The target is the type IV pilus assembly protein PilZ from Gammaproteobacteria.

Target sequence: MSEFRKHGRKLVKCAVRLTHKEFGEIVTETRDISETGVFVSCADLVSFVAIGERIQAKLYADCDSVSETHLEVVRLSDEGVGLAFI

Starting nanobody, numbered sequentially along the chain: QVQLQESGGGLVEAGGSLRLSCLGSGLTRPPNIMGWFRQAPGKEREFVASIFWSSGTTNYADSVKGRFTISRDNAKNTVYLQMSSLKPEDTAVYYCAGKWRGLETVWGQGTQVTVSS

In silico complex, binder last:
Amino acid sequence: MSEFRKHGRKLVKCAVRLTHKEFGEIVTETRDISETGVFVSCADLVSFVAIGERIQAKLYADCDSVSETHLEVVRLSDEGVGLAFI
Amino acid sequence: QVQLQESGGGLVEAGGSLRLSCLGSGLTRPPNIMGWFRQAPGKEREFVASIFWSSGTTNYADSVKGRFTISRDNAKNTVYLQMSSLKPEDTAVYYCAGKWRGLETVWGQGTQVTVSS
Repeated sequence: MSEFRKHGRKLVKCAVRLTHKEFGEIVTETRDISETGVFVSCADLVSFVAIGERIQAKLYADCDSVSETHLEVVRLSDEGVGLAFI
Repeated sequence: QVQLQESGGGLVEAGGSLRLSCLGSGLTRPPNIMGWFRQAPGKEREFVASIFWSSGTTNYADSVKGRFTISRDNAKNTVYLQMSSLKPEDTAVYYCAGKWRGLETVWGQGTQVTVSS
């Protein structure tokens, strides 16, 4: 249901650690995951990141995959940040 | 022209405690996030702790969780790092940093913390 893909996006709540040289580390959660990216529910992050900014991430084991990856900010909204896999 | 100034560094025995302060000046608005980084000789600067200003949410490097606490005083534009159970490997120059939307990160000049065994 909410954890299965529909229209290429899986609604799943996973822990994610975001790392950036200028703000350090932030632990937050995904709202959804797709083949091309993730959306994280973190209003604090929306307030200071910009489109095009690169962020390193580590998705934890309670998702279907555990990996270190690089993300790019592609969308900002009141609810959070859309991030694309690079 | 925002300026950050650290204080509270010094020499302390292993197992001891120190409290670092970071005073911001030249601010017309609060930062979005402030934090602490450290750099030991011959190593890259590493993240220690951060605090989001509006929510108060804190984050810590794994190496300091349970021993260090970041906090803030809105009335004084000051961020603190309470360091406890200090180890020789905590020896470094500690830098305060602040990030405002649309601005480059502002860095302090650093304060030396030395933990003797």

All structures and binding outcomes described here came from prediction, and none was measured.

## Candidate 1: Ser50Ile

With Ser50Ile in the binder's CDR2, predicted binding weakened. The mutation replaced a small hydroxyl-bearing side chain with a branched hydrophobic one. Neither this candidate nor the starting design could be placed reliably on the target, so no contacts explained the loss. The starting design remained the incumbent.

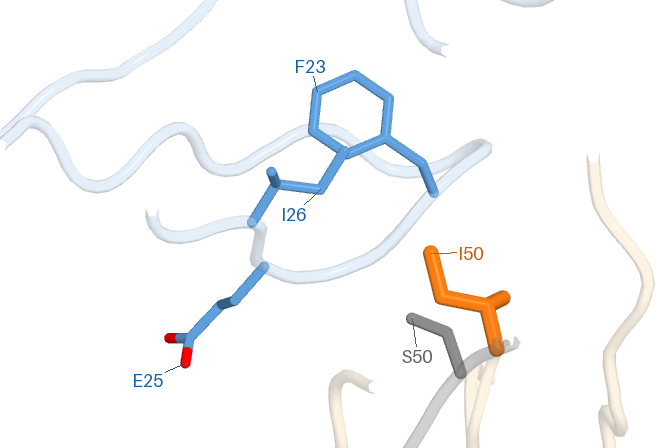
Ser50Ile is shown with target Phe23, Glu25 and Ile26, with the old side chain gray, the new one orange and target residues blue. Here and below, any dashes link polar atoms that lie close in one sampled model; some don't hold up in repeat predictions, and the text doesn't count them.

## Candidate 2: Phe52Tyr and Ser55Lys

Introducing Phe52Tyr and Ser55Lys into the binder decreased its predicted affinity. CDR2 gained a hydroxyl on an aromatic ring and a long, positively charged side chain. The docking stayed uncertain, and the two effects could not be separated. Both mutations were dropped.

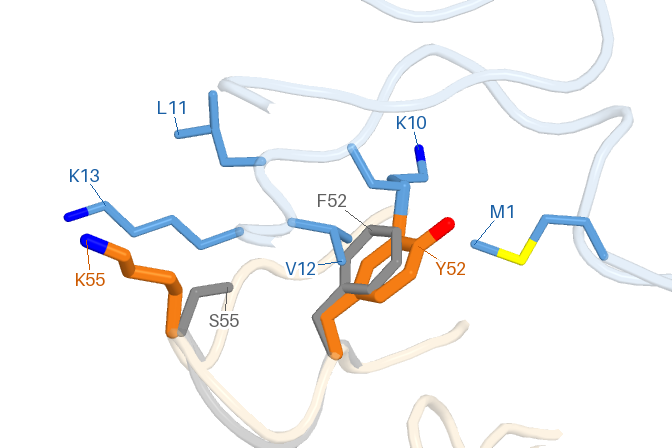
Phe52Tyr and Ser55Lys are shown with target Met1 and Lys10 to Lys13, the old binder laid onto the new pose.

## Candidate 3: Asn32Thr and Phe52Ile

With Asn32Thr in CDR1 and Phe52Ile in CDR2, the binder was predicted to grip the target less well. Both new side chains branch close to the backbone, which limits how they can pack. Without a dependable model of the complex, there was no telling whether that mattered. The incumbent stood.

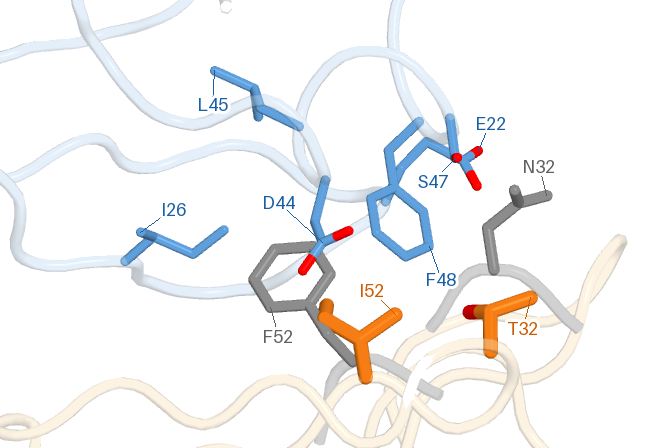
Asn32Thr and Phe52Ile are shown with target Glu22, Ile26, Asp44, Ser47 and Phe48.

## Candidate 4: Thr57Arg and Thr105Pro

Thr57Arg and Thr105Pro rendered the binder less sticky toward the target in the model. The first added positive charge to CDR2, while the second constrained the CDR3 backbone and removed a hydroxyl. No credible binding mode emerged to implicate either, and neither was kept.

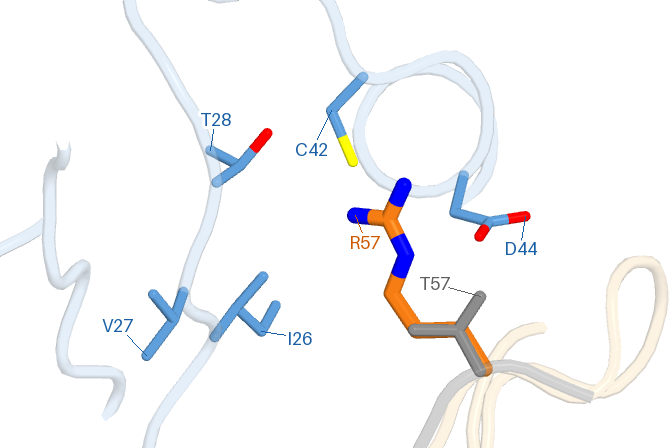
Thr57Arg is shown with target Ile26, Val27, Thr28, Cys42 and Asp44.

## Candidate 5: Phe52Asn and Asn59Thr

With Phe52Asn and Asn59Thr, both in CDR2, computed binding weakened. An aromatic ring gave way to a small polar amide, and a nearby amide to a hydroxyl and a methyl group. The binder's position remained too uncertain to interpret, and the pair was discarded.

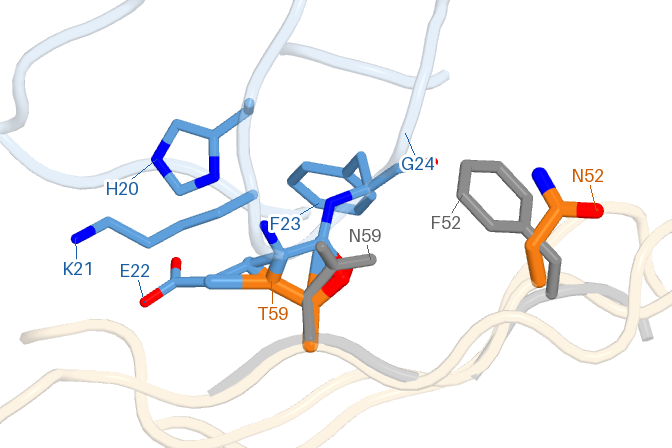
Phe52Asn and Asn59Thr are shown with target His20 to Gly24, the old binder laid onto the new pose.

## Candidate 6: Ser50Thr and Arg101Ser

Introducing Ser50Thr and Arg101Ser lowered the binder's expected affinity. The CDR2 mutation added only a methyl group, whereas the CDR3 mutation removed a long, charged side chain. With no trustworthy interface to inspect, the cause stayed open. The incumbent was unchanged.

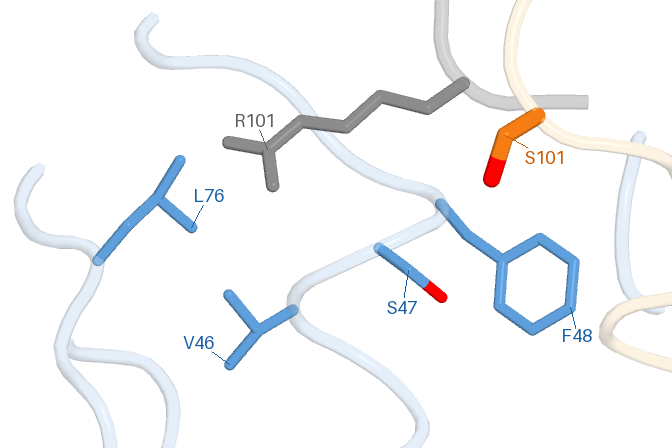
Arg101Ser is shown with target Val46, Ser47, Phe48 and Leu76.

## Candidate 7: Phe52Arg

With Phe52Arg, the binder's modelled grip on the target loosened. This CDR2 mutation traded a hydrophobic ring for a flexible, positively charged group that is costly to bury without a partner. The prediction did not settle on an arrangement that could show such a cost, and Phe52 stayed.

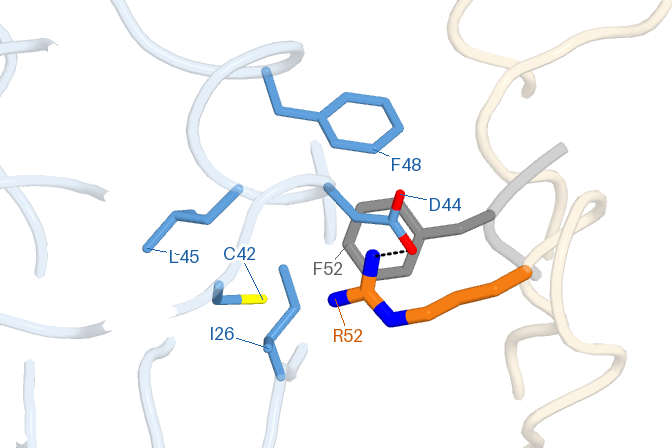
Phe52Arg is shown with target Ile26, Cys42, Asp44, Leu45 and Phe48.

## Candidate 8: Asn32Ile

Asn32Ile made the binder less sticky toward the target, by prediction. Isoleucine offered CDR1 more hydrophobic surface but gave up the hydrogen bonding of an amide. The complex was still poorly defined, leaving the result unexplained, and the mutation was set aside.

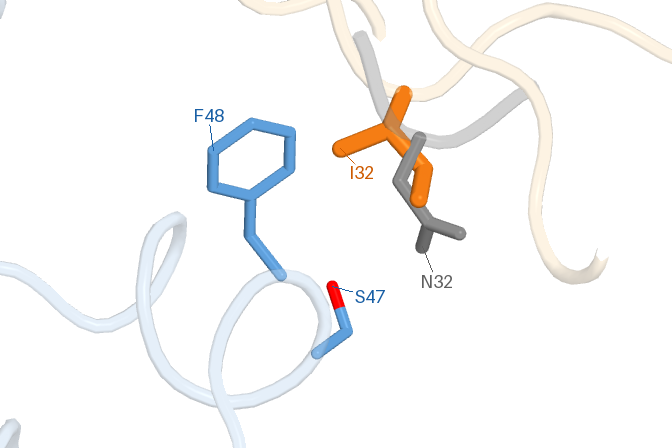
Asn32Ile is shown with target Ser47 and Phe48.

## Candidate 9: Arg101Tyr

With Arg101Tyr in CDR3, predicted binding fell. Tyrosine preserved bulk and some hydrogen-bonding capacity while removing the positive charge. No reliable contacts were available on either side of the comparison, so the starting design continued as the incumbent without revealing why.

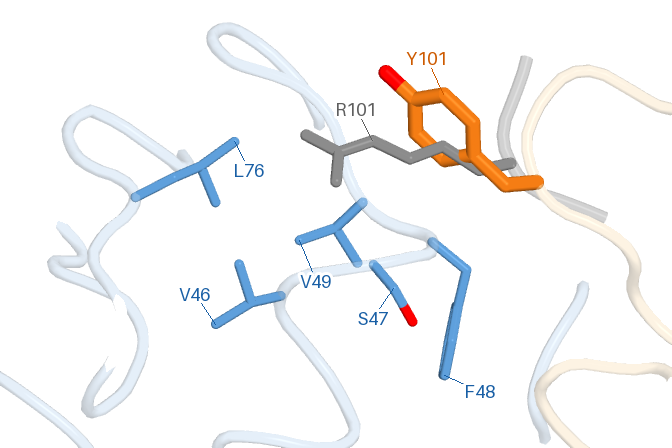
Arg101Tyr is shown with target Val46 to Val49 and Leu76.

## Candidate 10: Lys99Arg

Introducing Lys99Arg into CDR3 greatly increased the binder's predicted affinity. Where the lysine version had no settled position, this candidate docked convincingly. Binder Arg99 formed a salt bridge with target Glu53, hydrogen-bonded to the backbone of target Phe48, and packed against target Phe23 and Phe48.

Both side chains are positive, so charge alone could not explain the gain. Arginine ends in a broad, flat guanidinium group that can donate hydrogen bonds in several directions and lie against aromatic rings. That probably suited a site combining a carboxylate, a backbone carbonyl and phenylalanines. This candidate became the incumbent.

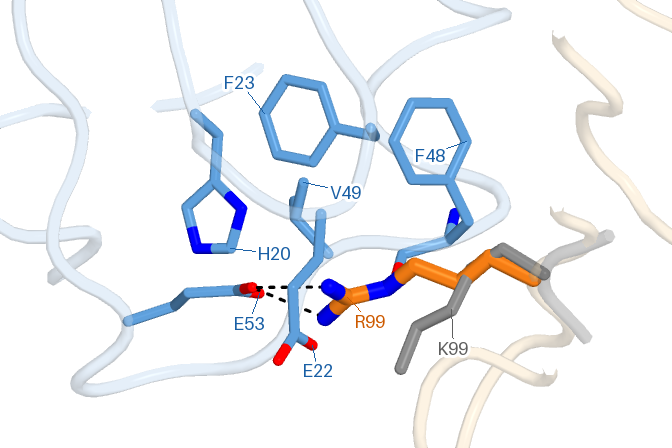
Lys99Arg is shown with target Glu22, Phe23, Phe48 and Glu53.

## Candidate 11: Asn32Val and Arg99Lys

With Asn32Val and Arg99Lys, the binder was predicted to grip the target far worse. In the incumbent, binder Asn32 rested against target Ser47 and Phe48 while Arg99 engaged Phe23, Phe48 and Glu53. After the mutations, the model no longer found a convincing interface.

The return to lysine was the likelier cause, since it undid the previous gain, but valine's contribution was not isolated. Asn32 and Arg99 were retained.

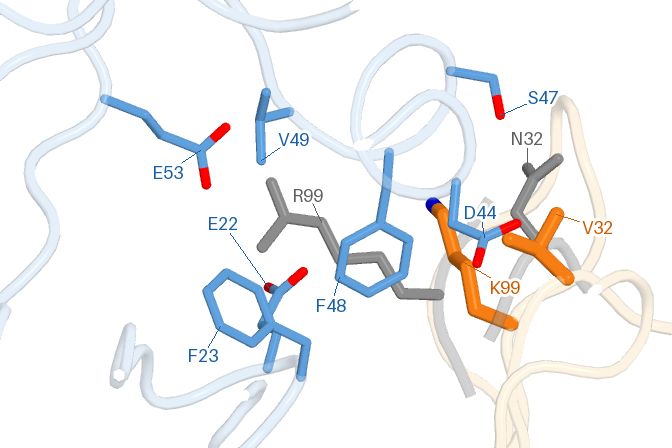
Asn32Val and Arg99Lys are shown with target Phe23, Ser47, Phe48 and Glu53.

## Candidate 12: Phe52Met

Phe52Met rendered the binder stickier toward the target in the prediction. Methionine in CDR2 touched the same target residues as phenylalanine had: Ile26 on a strand, and Asp44 and Phe48 on a helix. Elsewhere, the binder's framework residue Phe37 gained contact with target Glu22, and binder Arg101 lost a hydrogen bond to the backbone of target Val46.

Unchanged partners at position 52 could not explain the improvement. Methionine is hydrophobic but slimmer and more flexible than phenylalanine, so it may have let the surfaces settle together better. Met52 joined Arg99 in the new incumbent.

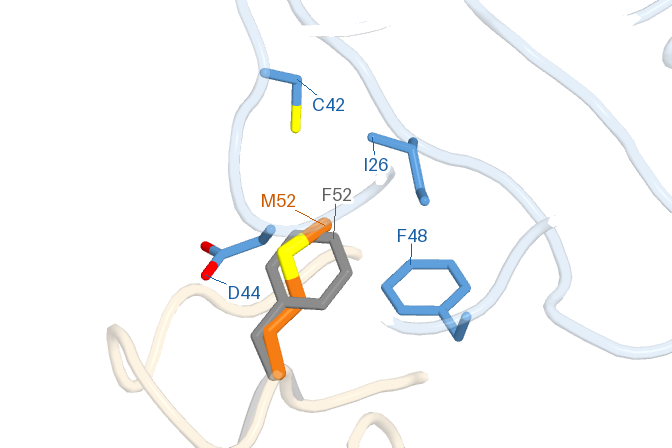
Phe52Met is shown with target Ile26, Cys42, Asp44 and Phe48.

## Candidate 13: Thr105Tyr

With Thr105Tyr, computed binding weakened sharply. In the incumbent's CDR3, Thr105 had both packed against target Glu22 and hydrogen-bonded to it. The tyrosine version could not be docked with confidence.

Tyrosine also has a hydroxyl, but carries it much farther from the backbone, beyond a rigid ring. It plausibly overshot the glutamate or crowded the interface, although there was no reliable structure to confirm either. Thr105 stayed.

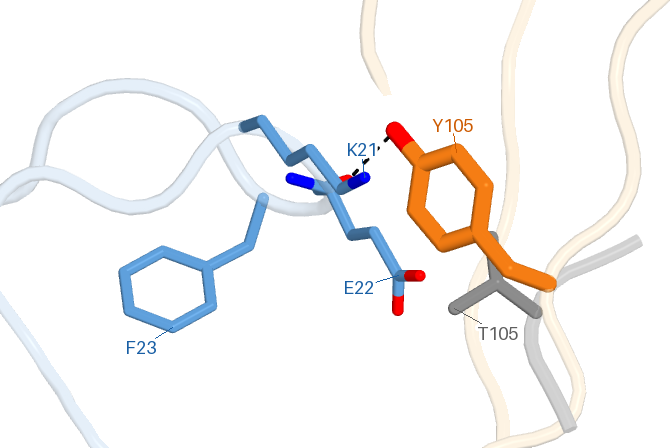
Thr105Tyr is shown with target Lys21, Glu22 and Phe23.

## Candidate 14: Arg99Asn

Introducing Arg99Asn greatly decreased the binder's expected affinity. By this stage, binder Arg99 formed salt bridges with target Glu22 and Glu53, lay against Phe23 and hydrogen-bonded to the Phe48 backbone. With asparagine, the well-defined binding mode disappeared.

Asparagine can donate hydrogen bonds, but it is short and neutral. Since lysine had also fared poorly, the site appeared to need arginine's combination of reach, charge and shape. The incumbent kept Arg99.

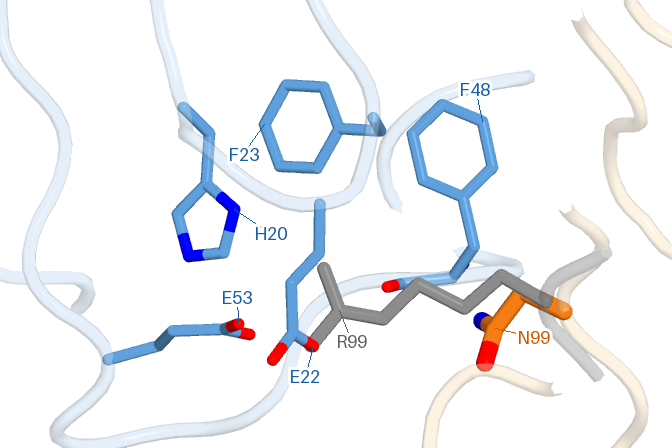
Arg99Asn is shown with target Glu22, Phe23, Phe48 and Glu53, the variant laid onto the earlier design's pose.

## Candidate 15: Asn32Ser and Thr57Lys

With Asn32Ser and Thr57Lys, the binder was predicted to grip the target better. In CDR1, Ser32 preserved asparagine's packing against target Ser47 and Phe48 and added hydrogen bonds to the side chain and backbone of Ser47. In CDR2, Thr57 had only grazed target Asp44, whereas Lys57 hydrogen-bonded to the backbone of target Val27.

A compact hydroxyl may have fitted more closely against the helix, and the longer lysine could reach the strand. Either or both could have produced the gain, since neither was tested alone. Both entered the incumbent.

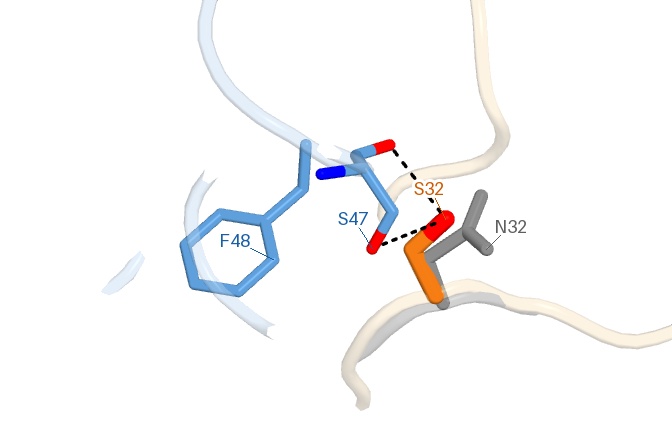
Asn32Ser is shown with target Ser47 and Phe48.

## Candidate 16: Met52Phe

Met52Phe left the binder far less sticky toward the target in the model. The restored phenylalanine still packed against target Ile26, Asp44 and Phe48, so lost partners did not account for the drop.

Methionine had now outperformed phenylalanine in two backgrounds, supporting the inference that how the side chain fitted mattered more than which residues it touched. Met52 was kept.

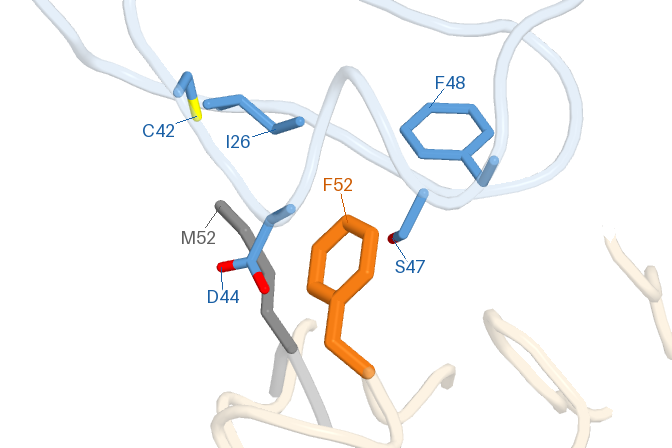
Met52Phe is shown with target Ile26, Asp44, Ser47 and Phe48.

## What the predictions favored

The best design was candidate 15, carrying Asn32Ser, Phe52Met, Thr57Lys and Lys99Arg. It had a confidently modelled interface and was predicted to bind far better than the starting nanobody.

Final sequence: QVQLQESGGGLVEAGGSLRLSCLGSGLTRPPSIMGWFRQAPGKEREFVASIMWSSGKTNYADSVKGRFTISRDNAKNTVYLQMSSLKPEDTAVYYCAGRWRGLETVWGQGTQVTVSS

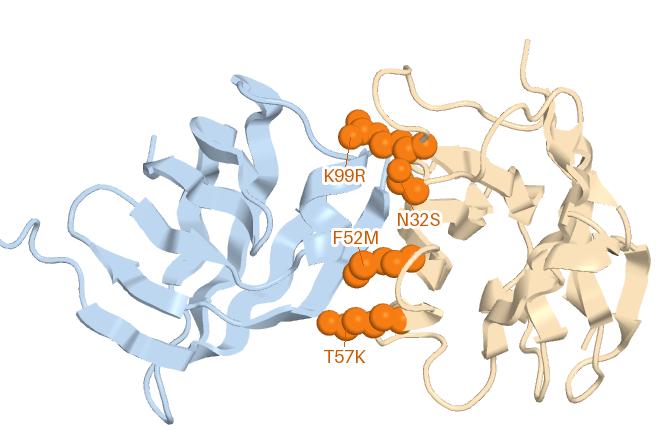
The final complex is shown with the target pale blue, the binder pale orange and the side chains that differ from the start as orange spheres.

The predictions most clearly favored arginine at binder position 99, bridging target Glu22 and Glu53 while engaging Phe48. They favored flexible, hydrophobic methionine at 52, against target Ile26, Asp44 and Phe48, and small, polar threonine at 105, beside Glu22. Serine at 32 and lysine at 57 were favored as a pair, hydrogen-bonding to target Ser47 and the Val27 backbone, respectively.

Unchanged residues supplied the rest, though their individual importance was not established. Binder Phe37, Phe47 and Trp107 together covered target Glu22 to Glu25, and Ile33 met target Phe48. Binder Arg101 rested on Ser47, Ser55 hydrogen-bonded to Asp44, and Asn59 to the Val27 backbone. Binder Asp62 paired with target Arg17, although binder Lys65 placed a like charge nearby.

The models argued against lysine or asparagine at 99, phenylalanine at 52 and bulky tyrosine at 105. The losses in candidates 1 to 9 are weaker guides, because those designs all lacked Arg99 and a defined interface. Overall, the predictions favored an arginine anchor between the target's glutamates, adaptable hydrophobic packing around Phe48, and polar side chains of the right length to reach their partners.